The binder covers a patch where helices, strands and loops present a phenylalanine among many charged side chains. This surface belongs to an AsnC/Lrp ligand binding domain-containing transcription regulator from Candidatus Bathyarchaeota. Every structure and binding effect described here is computed, not measured.

The target sequence: MEQALILGKISHRVPKDIINKFRKIRGVSEANLIFGPYDFYATIQTETKERMGDIAFQIRSIEGVLDSLTCYVVSFSDIRPEATGSGIE

The starting antibody Fv: VH: QVQLQQPGAELVKPGASVKLSCKASGYNFLVGSINWVKQRPGQGLEWIGNVYPYSREINYNEKFKNKATLTVDTSSSTAYMQLSSLTSDDSAFYYCVRWPTPDDVYWGQGTLVTVSA VL: EIVMTQAAPSVPVTPGESVSISCRSSKSLLDSNGYTWLNWFLQRPGQSPQLLIYRASDRASGVPDRFSGSGSETAFTLRTSRVEAEDVGVYYCMQSVQDPVTFGSGTKLELK

Structure prediction before any mutation:
């Protein structure tokens, strides 16, 4: 399971339903408006890094999204092999 | 207005190949995937596979992995499916389908492929 | 592969009747995020399929409110409260929880 956090900015002319557009995208687990240096966040959970890239691009492509940062989530098991003879998952 | 234009019909001989087109308009072709679905007369619907033009990821239903080849041409916003070694079992309607969100599905009108000696 | 079963190949109805169409899956369609990936399509004669219901119970935009979906995990029902002539066609259930995406065999709704 691949995970990422998207932080982004939106235009003041954006439709009021923009968060619902993010939430409708399969692989987006949570999305909300926030107050601060960014205007929204979205969390992504998907099976492959390629699908994650497609979802991030889809979010960026929604009318009214001005800018976004994608933060990929990593776990210690991805960088530290298990001692039991299993590979990193 | 999202549109997926497909030719209406193709008549082909057994053993030949055919390349079906799906020309997309009304949206950013790089967003999401194009899916292909087979429908034989009197039989249900079968998902063949999809392609994601942005990442270039291609996914096949195992049943069609040796029958269908999916490609895209991003400069013309067109998806293609080539069907090889045609038999009468390949006679069917073939749809391309855009499915950007669970609630928002766009089907082409379908191409009727007839495999006939 | 997940097998989708629609036991009834056709259902004859009288206009104004309420009708239910059933669909079963060979595995649970519930994902790890709590969504149930069961869809219902209507294919009218000579037309492409039209989405009616997604996520088991959510109506697609423009679909009349007489259509409703219910069910959980492996057993699902599409209901329409008052059948109209425009409701004639073949109804397909479809799972999108895992690849390959699979469809039921269809249930034809016919006026008597």
């Amino acid at each position: 399971m691949e995970q990422a956090l998207i932080l982004g900015k939106i235009s003041h002319r954006v439709p009021k339903d923009i968060i619902n557009k993010f939430r409708k995208i399969r692989g987006v687990s949570e999305a909300n408006l926030i107050f601060g240096p960014y205007d929204f966040y979205a969390t992504i959970q998907t099976e492959t890094k390629e699908r994650m890239g497609d979802i991030a691009f889809q979010i960026r492509s929604i009318e009214g999204v001005l800018d976004s940062l994608t933060c990929y989530v990593v776990s210690f098991s991805d960088i530290r092999p298990e001692a039991t003879g299993s590979g990193i998952e | 207005q999202v549109q997926l234009q497909q030719p209406g019909a193709e008549l082909v001989k057994p053993g030949a190949s055919v390349k079906l087109s799906c020309k997309a308009s009304g949206y950013n072709f790089l967003v999401g995937s194009i899916n292909w679905v087979k429908q034989r007369p009197g039989q249900g619907l079968e998902w063949i596979g999809n392609v994601y033009p942005y990442s270039r990821e291609i996914n096949y239903n195992e049943k069609f992995k040796n029958k269908a080849t999916l490609t895209v041409d991003t400069s013309s916003s067109t998806a293609y499916m080539q069907l090889s070694s045609l038999t009468s079992d390949d006679s069917a309607f073939y749809y391309c389908v855009r499915w950007p969100t669970p609630d928002d599905v766009y089907w082409g009108q379908g191409t009727l492929v007839t495999v006939s000696a | 592969e997940i097998v989708m079963t629609q036991a009834a190949p056709s259902v004859p109805v009288t206009p104004g009747e309420s009708v239910s169409i059933s669909c079963r899956s060979s595995k649970s369609l519930l994902d790890s995020n709590g969504y149930t990936w069961l869809n219902w399509f209507l294919q009218r004669p000579g037309q492409s399929p039209q989405l009616l219901i997604y996520r088991a119970s959510d109506r697609a935009s423009g679909v009349p409110d007489r259509f409703s979906g219910s069910g959980s995990e492996t057993a699902f029902t599409l209901r329409t409260s008052r059948v109209e002539a425009e409701d004639v066609g073949v109804y397909y259930c479809m799972q999108s929880v895992q690849d390959p995406v699979t469809f039921g065999s269809g249930t034809k709704l016919e006026l008597k």

Binder residues are marked HC (heavy chain) or LC (light chain), and unmarked residues are the target's. Numbering is sequential along each chain. Each mutant is made from and compared with the reference, the best design so far.

## Mutant 1

With HC Leu30Ala + HC Tyr54Leu, is the modelled complex more or less stable?

Much less stable. In the reference, both residues lie against Phe57, and the tyrosine also covers Gly53. The mutant finds no reliable placement, perhaps because smaller side chains leave this nonpolar patch exposed.

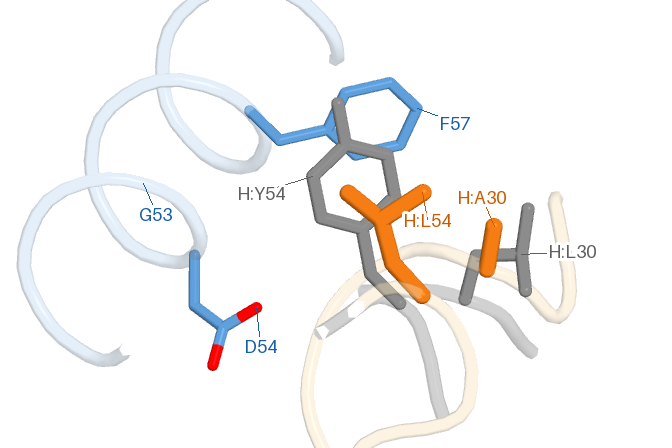
HC Tyr54Leu and HC Leu30Ala near Gly53, Asp54 and Phe57, with old side chains gray, new ones orange and target residues blue. These views use one predicted model apiece and draw its polar contacts as dashes; the description keeps to bonds found in a majority of the models.

## Mutant 2

After HC Ser55Thr + HC Asp103Ser, is the binder predicted to attach better?

No, far less well. HC Ser55 hydrogen-bonds to Asp54, and HC Asp103 forms a salt bridge with Lys24. The mutant's position is uncertain. Threonine's extra methyl may crowd the first site, while serine removes the charge at the second.

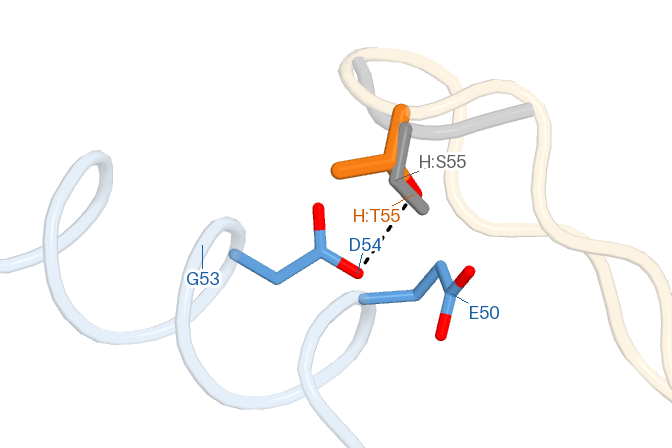
HC Ser55Thr beside Glu50, Gly53 and Asp54.

## Mutant 3

Up, down or flat: predicted binding after HC Glu57Asp + LC Ser96Gln?

Up, and this becomes the reference. The shorter HC Asp57 still touches Glu50 but no longer holds a negative charge near Asp54, plausibly easing repulsion. LC Gln96 keeps serine's backbone hydrogen bond to Arg26. Either swap could contribute.

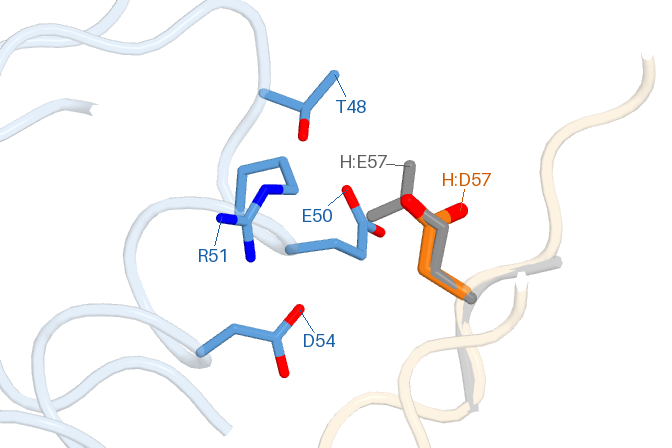
HC Glu57Asp among Thr48, Glu50, Arg51 and Asp54.

## Mutant 4

Would HC Tyr52Asp + LC Tyr54Glu make the computed complex more or less stable?

Far less stable, with no dependable docking. HC Tyr52 hydrogen-bonds to Arg51 and rests on it and Asp54. Aspartate gives up the ring and may repel Asp54. LC Tyr54, in the framework, has no consistent contact to lose.

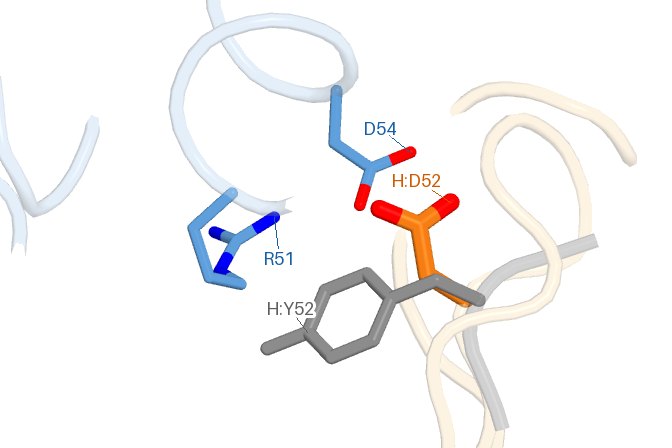
HC Tyr52Asp near Arg51 and Asp54, overlaid on the reference pose.

## Mutant 5

Is the binder expected to hold on better with HC Tyr52Thr + LC Trp37Arg?

No, much less well, and no clear binding mode emerges. Threonine probably cannot replace the ring against Arg51 and Asp54. In CDR-L1, arginine puts a like charge where tryptophan leans on Arg26.

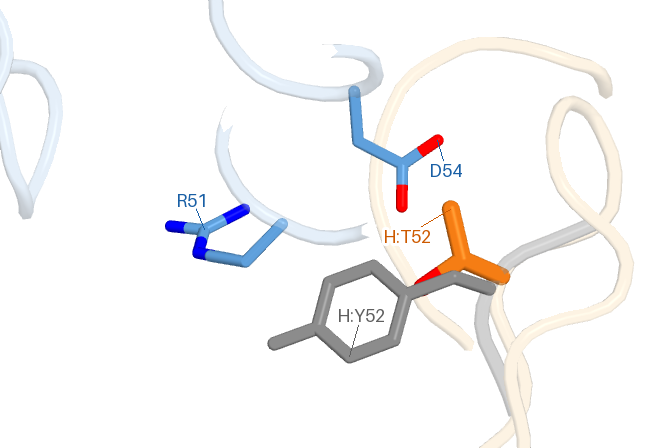
HC Tyr52Thr with Arg51 and Asp54.

## Mutant 6

Does computed binding rise, fall or stay flat after HC Leu30Gln + HC Tyr54Asp?

It falls sharply, and the mutant cannot be placed reliably. Both original side chains contact Phe57, and polar replacements probably suit its ring poorly. The new aspartate could also repel Asp54.

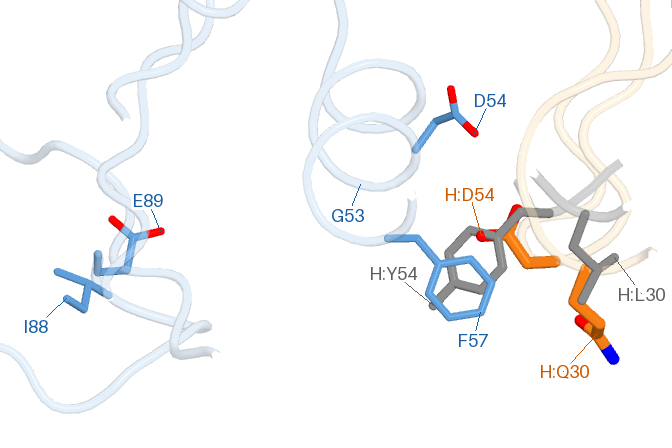
HC Tyr54Asp and HC Leu30Gln around Gly53, Asp54 and Phe57.

## Mutant 7

If HC Pro100Lys + LC Gln96Ser go in, is the predicted complex more or less stable?

Much less stable, with an unsettled pose. The backbone of HC Pro100 hydrogen-bonds to Gln58, and proline's rigidity may shape CDR-H3 for that contact. The LC swap restores the starting serine by Arg26, so lysine is the likelier cause, though it is not tested alone.

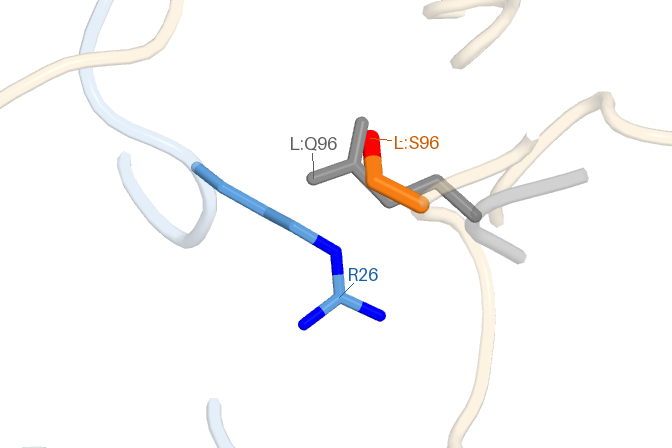
LC Gln96Ser next to Arg26.

## Mutant 8

Does HC Val31Met + HC Pro102Val improve modelled attachment?

No, it weakens greatly. HC Val31 nestles against Phe57 and Gln58, and HC Pro102 against Lys24. The mutant's contacts are unclear, but methionine may be too long, and losing proline may loosen CDR-H3.

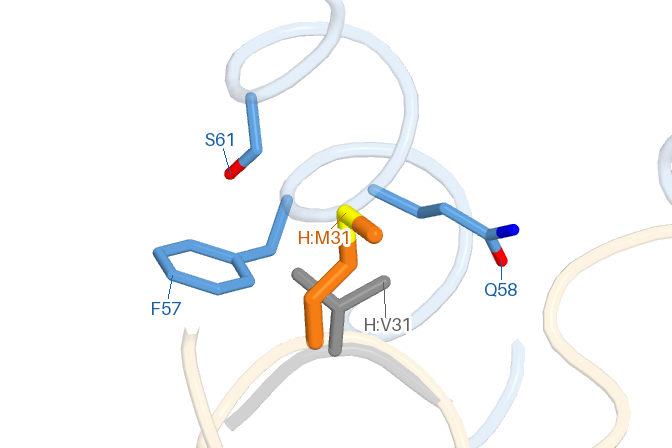
HC Val31Met near Phe57, Gln58 and Ser61.

## Mutant 9

Up, down or flat: expected binding after HC Leu30Gln + HC Asp103Glu?

Down. Glutamine still meets Phe57 and glutamate preserves the Lys24 salt bridge, but HC Thr101 loses touch with Ile25. The longer acid may shift CDR-H3, or glutamine may be a poorer partner for the ring.

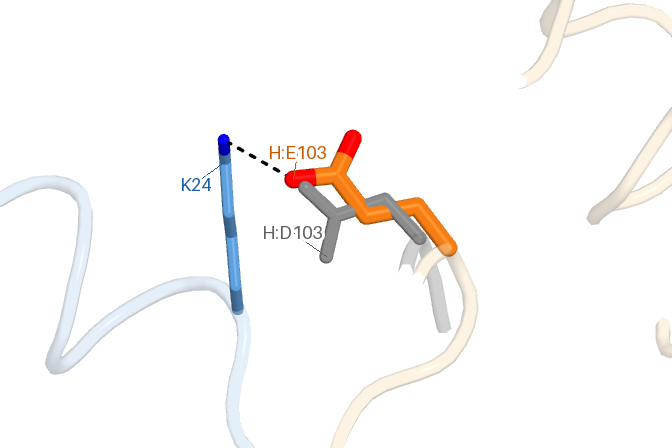
HC Asp103Glu beside Lys24.

## Mutant 10

With HC Tyr52Phe + LC Trp37Glu, does predicted stability increase or decrease?

It increases, and both swaps enter the reference. Phenylalanine loses the hydrogen bond to Arg51 but stays against it and Asp54, suggesting the hydroxyl is dispensable. LC Glu37 replaces tryptophan's packing with a salt bridge to Arg26. That arginine also gains contact with HC Pro102 and trades backbone hydrogen bonds from LC Gln96 and LC Val97 for one from the glutamine's side chain.

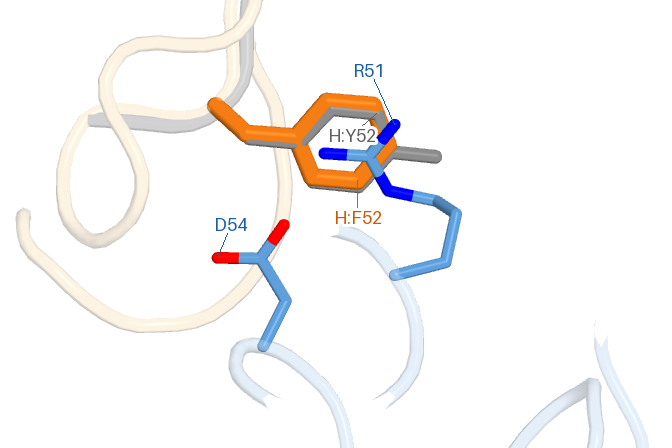
HC Tyr52Phe with Arg51 and Asp54.

## Mutant 11

After HC Leu30Ile + HC Asp103Lys, does the modelled binder attach better?

No, far less well, and it has no convincing pose. Lysine replaces the acid paired with Lys24, probably turning attraction into repulsion. Isoleucine's different branching may also fit Phe57 less comfortably.

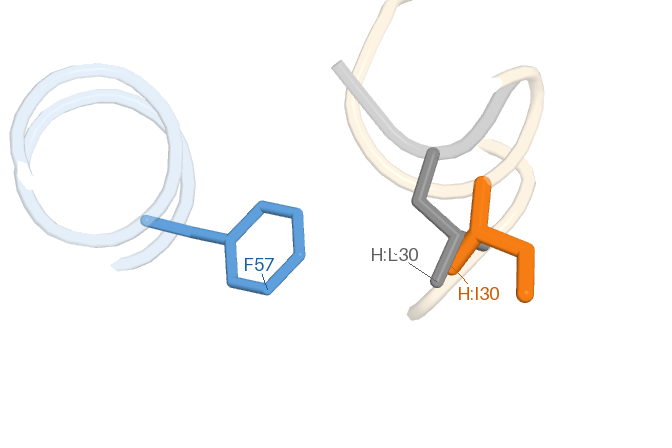
HC Leu30Ile by Phe57, overlaid on the reference pose.

## Mutant 12

Which way does predicted binding move after HC Phe52Met + LC Asn33His?

Far down. Where LC Asn33 touches Ser29, histidine also reaches Gly27 and hydrogen-bonds to Ser29 and the Gln45 backbone. Methionine, however, keeps Asp54 but loses Arg51, and a salt bridge from HC Asp57 to Arg51 disappears. Those losses seem to outweigh the gains.

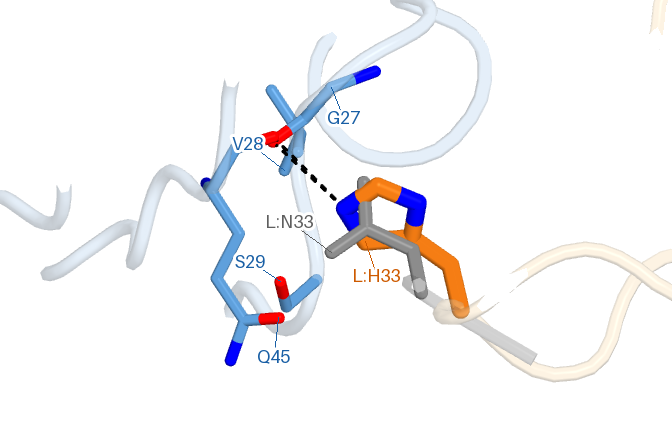
LC Asn33His among Gly27, Val28, Ser29 and Gln45.

## Mutant 13

Would LC Ala60Leu + LC Pro100Ile leave the computed complex more or less stable?

Much more stable, making this the reference. Neither position, in CDR-L2 and CDR-L3 respectively, contacts the target consistently before or after. Elsewhere, LC Arg55 gains a hydrogen bond to the Arg23 backbone. Arg26 gains packing from LC Glu37, loses HC Pro102, and bonds to LC Gln96's backbone instead of its side chain. The effect may be indirect, and these contacts do not explain its size.

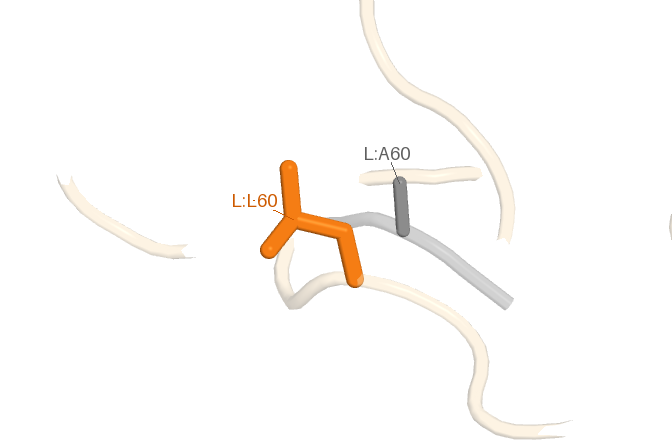
LC Ala60Leu, with no target residue near enough to draw.

## Mutant 14

Is attachment predicted to improve with HC Tyr54His + HC Ser55Gln?

No, it is far weaker. Histidine keeps Phe57 but loses Gly53, while glutamine touches Glu50 and Asp54 without serine's hydrogen bonds. Contacts with Arg51, Gln45 and Arg23 are also lost elsewhere. This turn of CDR-H2 seems to need a large ring beside a small hydrogen-bond donor.

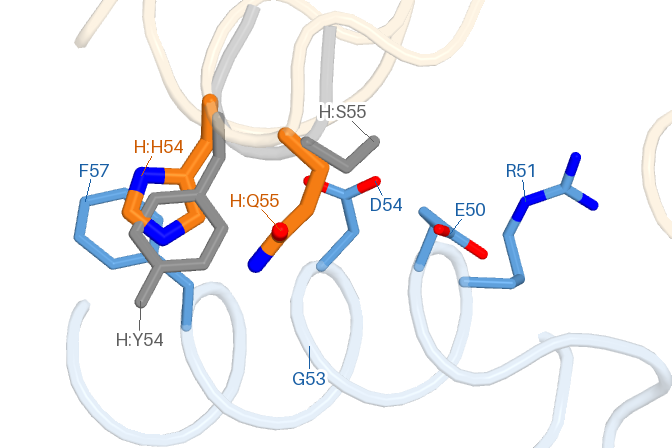
HC Ser55Gln and HC Tyr54His near Glu50, Gly53, Asp54 and Phe57.

## Mutant 15

Up, down or flat: modelled binding after HC Asn59His + HC Asp103Val?

Down. Histidine, like asparagine, only grazes Arg51. Valine loses the salt bridge and hardly reaches Lys24, a likely cost. Hydrogen bonds involving backbone atoms also go at Arg23 and Arg26, though LC Gln96's side chain picks up the latter, and HC Asp57 nears the like-charged Glu50.

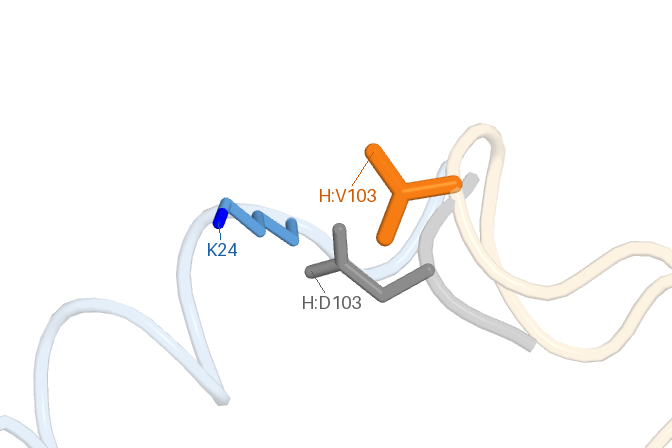
HC Asp103Val by Lys24, with the reference binder overlaid on the mutant's pose.

## Mutant 16

With HC Val31Gln + HC Phe52Thr, is the complex expected to be more or less stable?

Far less stable, without a trustworthy placement. Glutamine brings length and polarity to valine's spot on Phe57 and Gln58, while threonine removes the ring against Arg51 and Asp54. Either could spoil the fit.

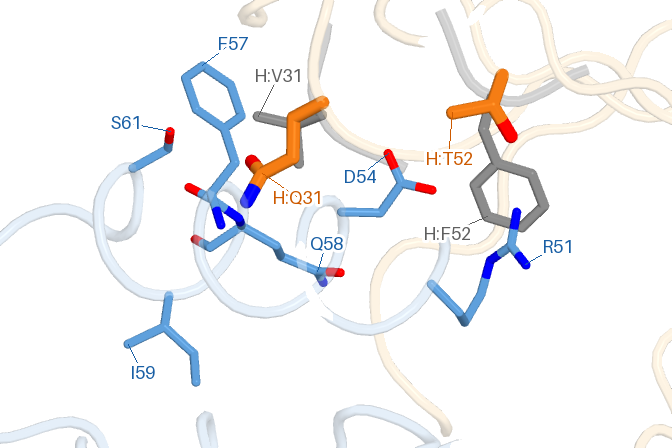
HC Val31Gln and HC Phe52Thr near Arg51, Asp54, Phe57 and Gln58, overlaid on the reference pose.

## Mutant 17

Does HC Asp103Ser + LC Ser32Arg give better computed attachment?

No, it is weaker. HC Ser103 offers Lys24 a hydrogen bond in place of the salt bridge. LC Arg32 stays against Met1 and pairs with Glu47, but loses the backbone bond to Gln45. Bonds around Arg26 rearrange and the one to Arg23 goes, so the new pairing apparently cannot compensate.

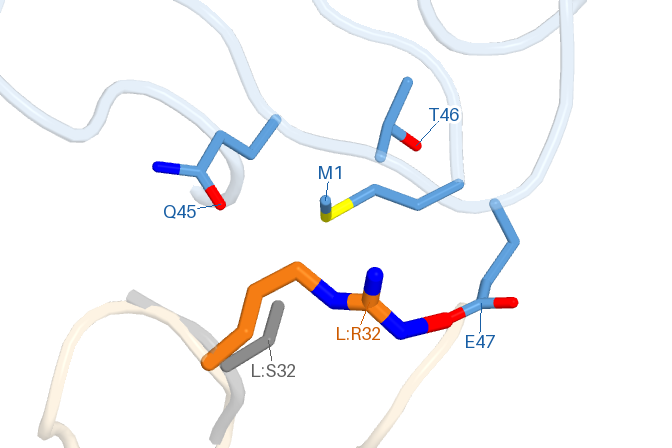
LC Ser32Arg among Met1, Gln45, Thr46 and Glu47.

## Mutant 18

Does predicted binding rise, fall or hold after HC Asn28Thr + LC Tyr54Arg?

It falls. Threonine loses asparagine's faint contacts with Phe57 and Ser61. Arginine presses on Lys24, which tyrosine only brushes, possibly bringing like charges too close. LC Gln96 also loses its backbone bond to Arg26.

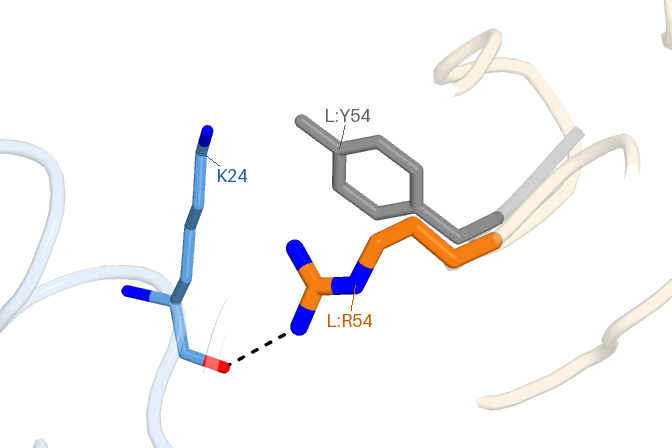
LC Tyr54Arg beside Lys24.

## What does this target want from a binder?

The best design is mutant 13, predicted to bind far better than the start, with a confidently modelled interface. It carries HC Tyr52Phe + HC Glu57Asp + LC Trp37Glu + LC Ala60Leu + LC Ser96Gln + LC Pro100Ile.

Its sequence: VH: QVQLQQPGAELVKPGASVKLSCKASGYNFLVGSINWVKQRPGQGLEWIGNVFPYSRDINYNEKFKNKATLTVDTSSSTAYMQLSSLTSDDSAFYYCVRWPTPDDVYWGQGTLVTVSA VL: EIVMTQAAPSVPVTPGESVSISCRSSKSLLDSNGYTELNWFLQRPGQSPQLLIYRASDRLSGVPDRFSGSGSETAFTLRTSRVEAEDVGVYYCMQQVQDIVTFGSGTKLELK

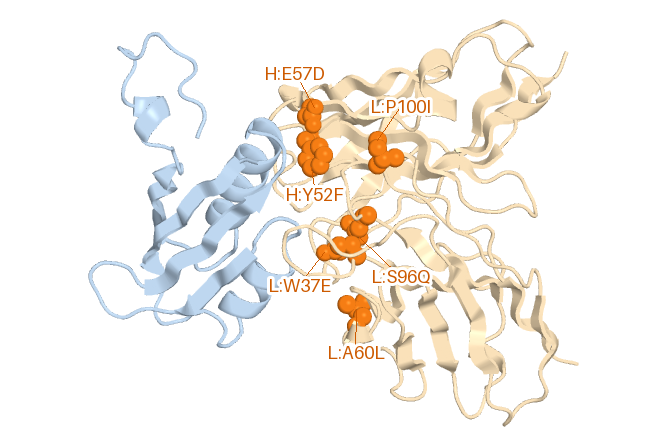
The whole final complex, with the target pale blue, the binder pale orange and side chains changed from the start as orange spheres.

Because the swaps come in pairs, preferences at single positions are inferences. Around Phe57, the predictions favor nonpolar HC Leu30 and HC Val31 with aromatic HC Tyr54. Along the same helix, they favor a ring at HC 52 against Arg51, small HC Ser55 bonding to Asp54, a short acid at HC 57, and rigid HC Pro100 by Gln58.

At the basic stretch, they favor HC Asp103 paired with Lys24. Arg26 is met by the acids LC Glu37 and LC Asp99 and the backbones of LC Gln96 and LC Val97. Away from direct contact, hydrophobic LC Leu60 and LC Ile100 are favored together.

The predictions disfavor positive charges near Lys24 or Arg26, losing the ring at HC 52, enlarging HC Ser55, and smaller or more polar side chains against Phe57.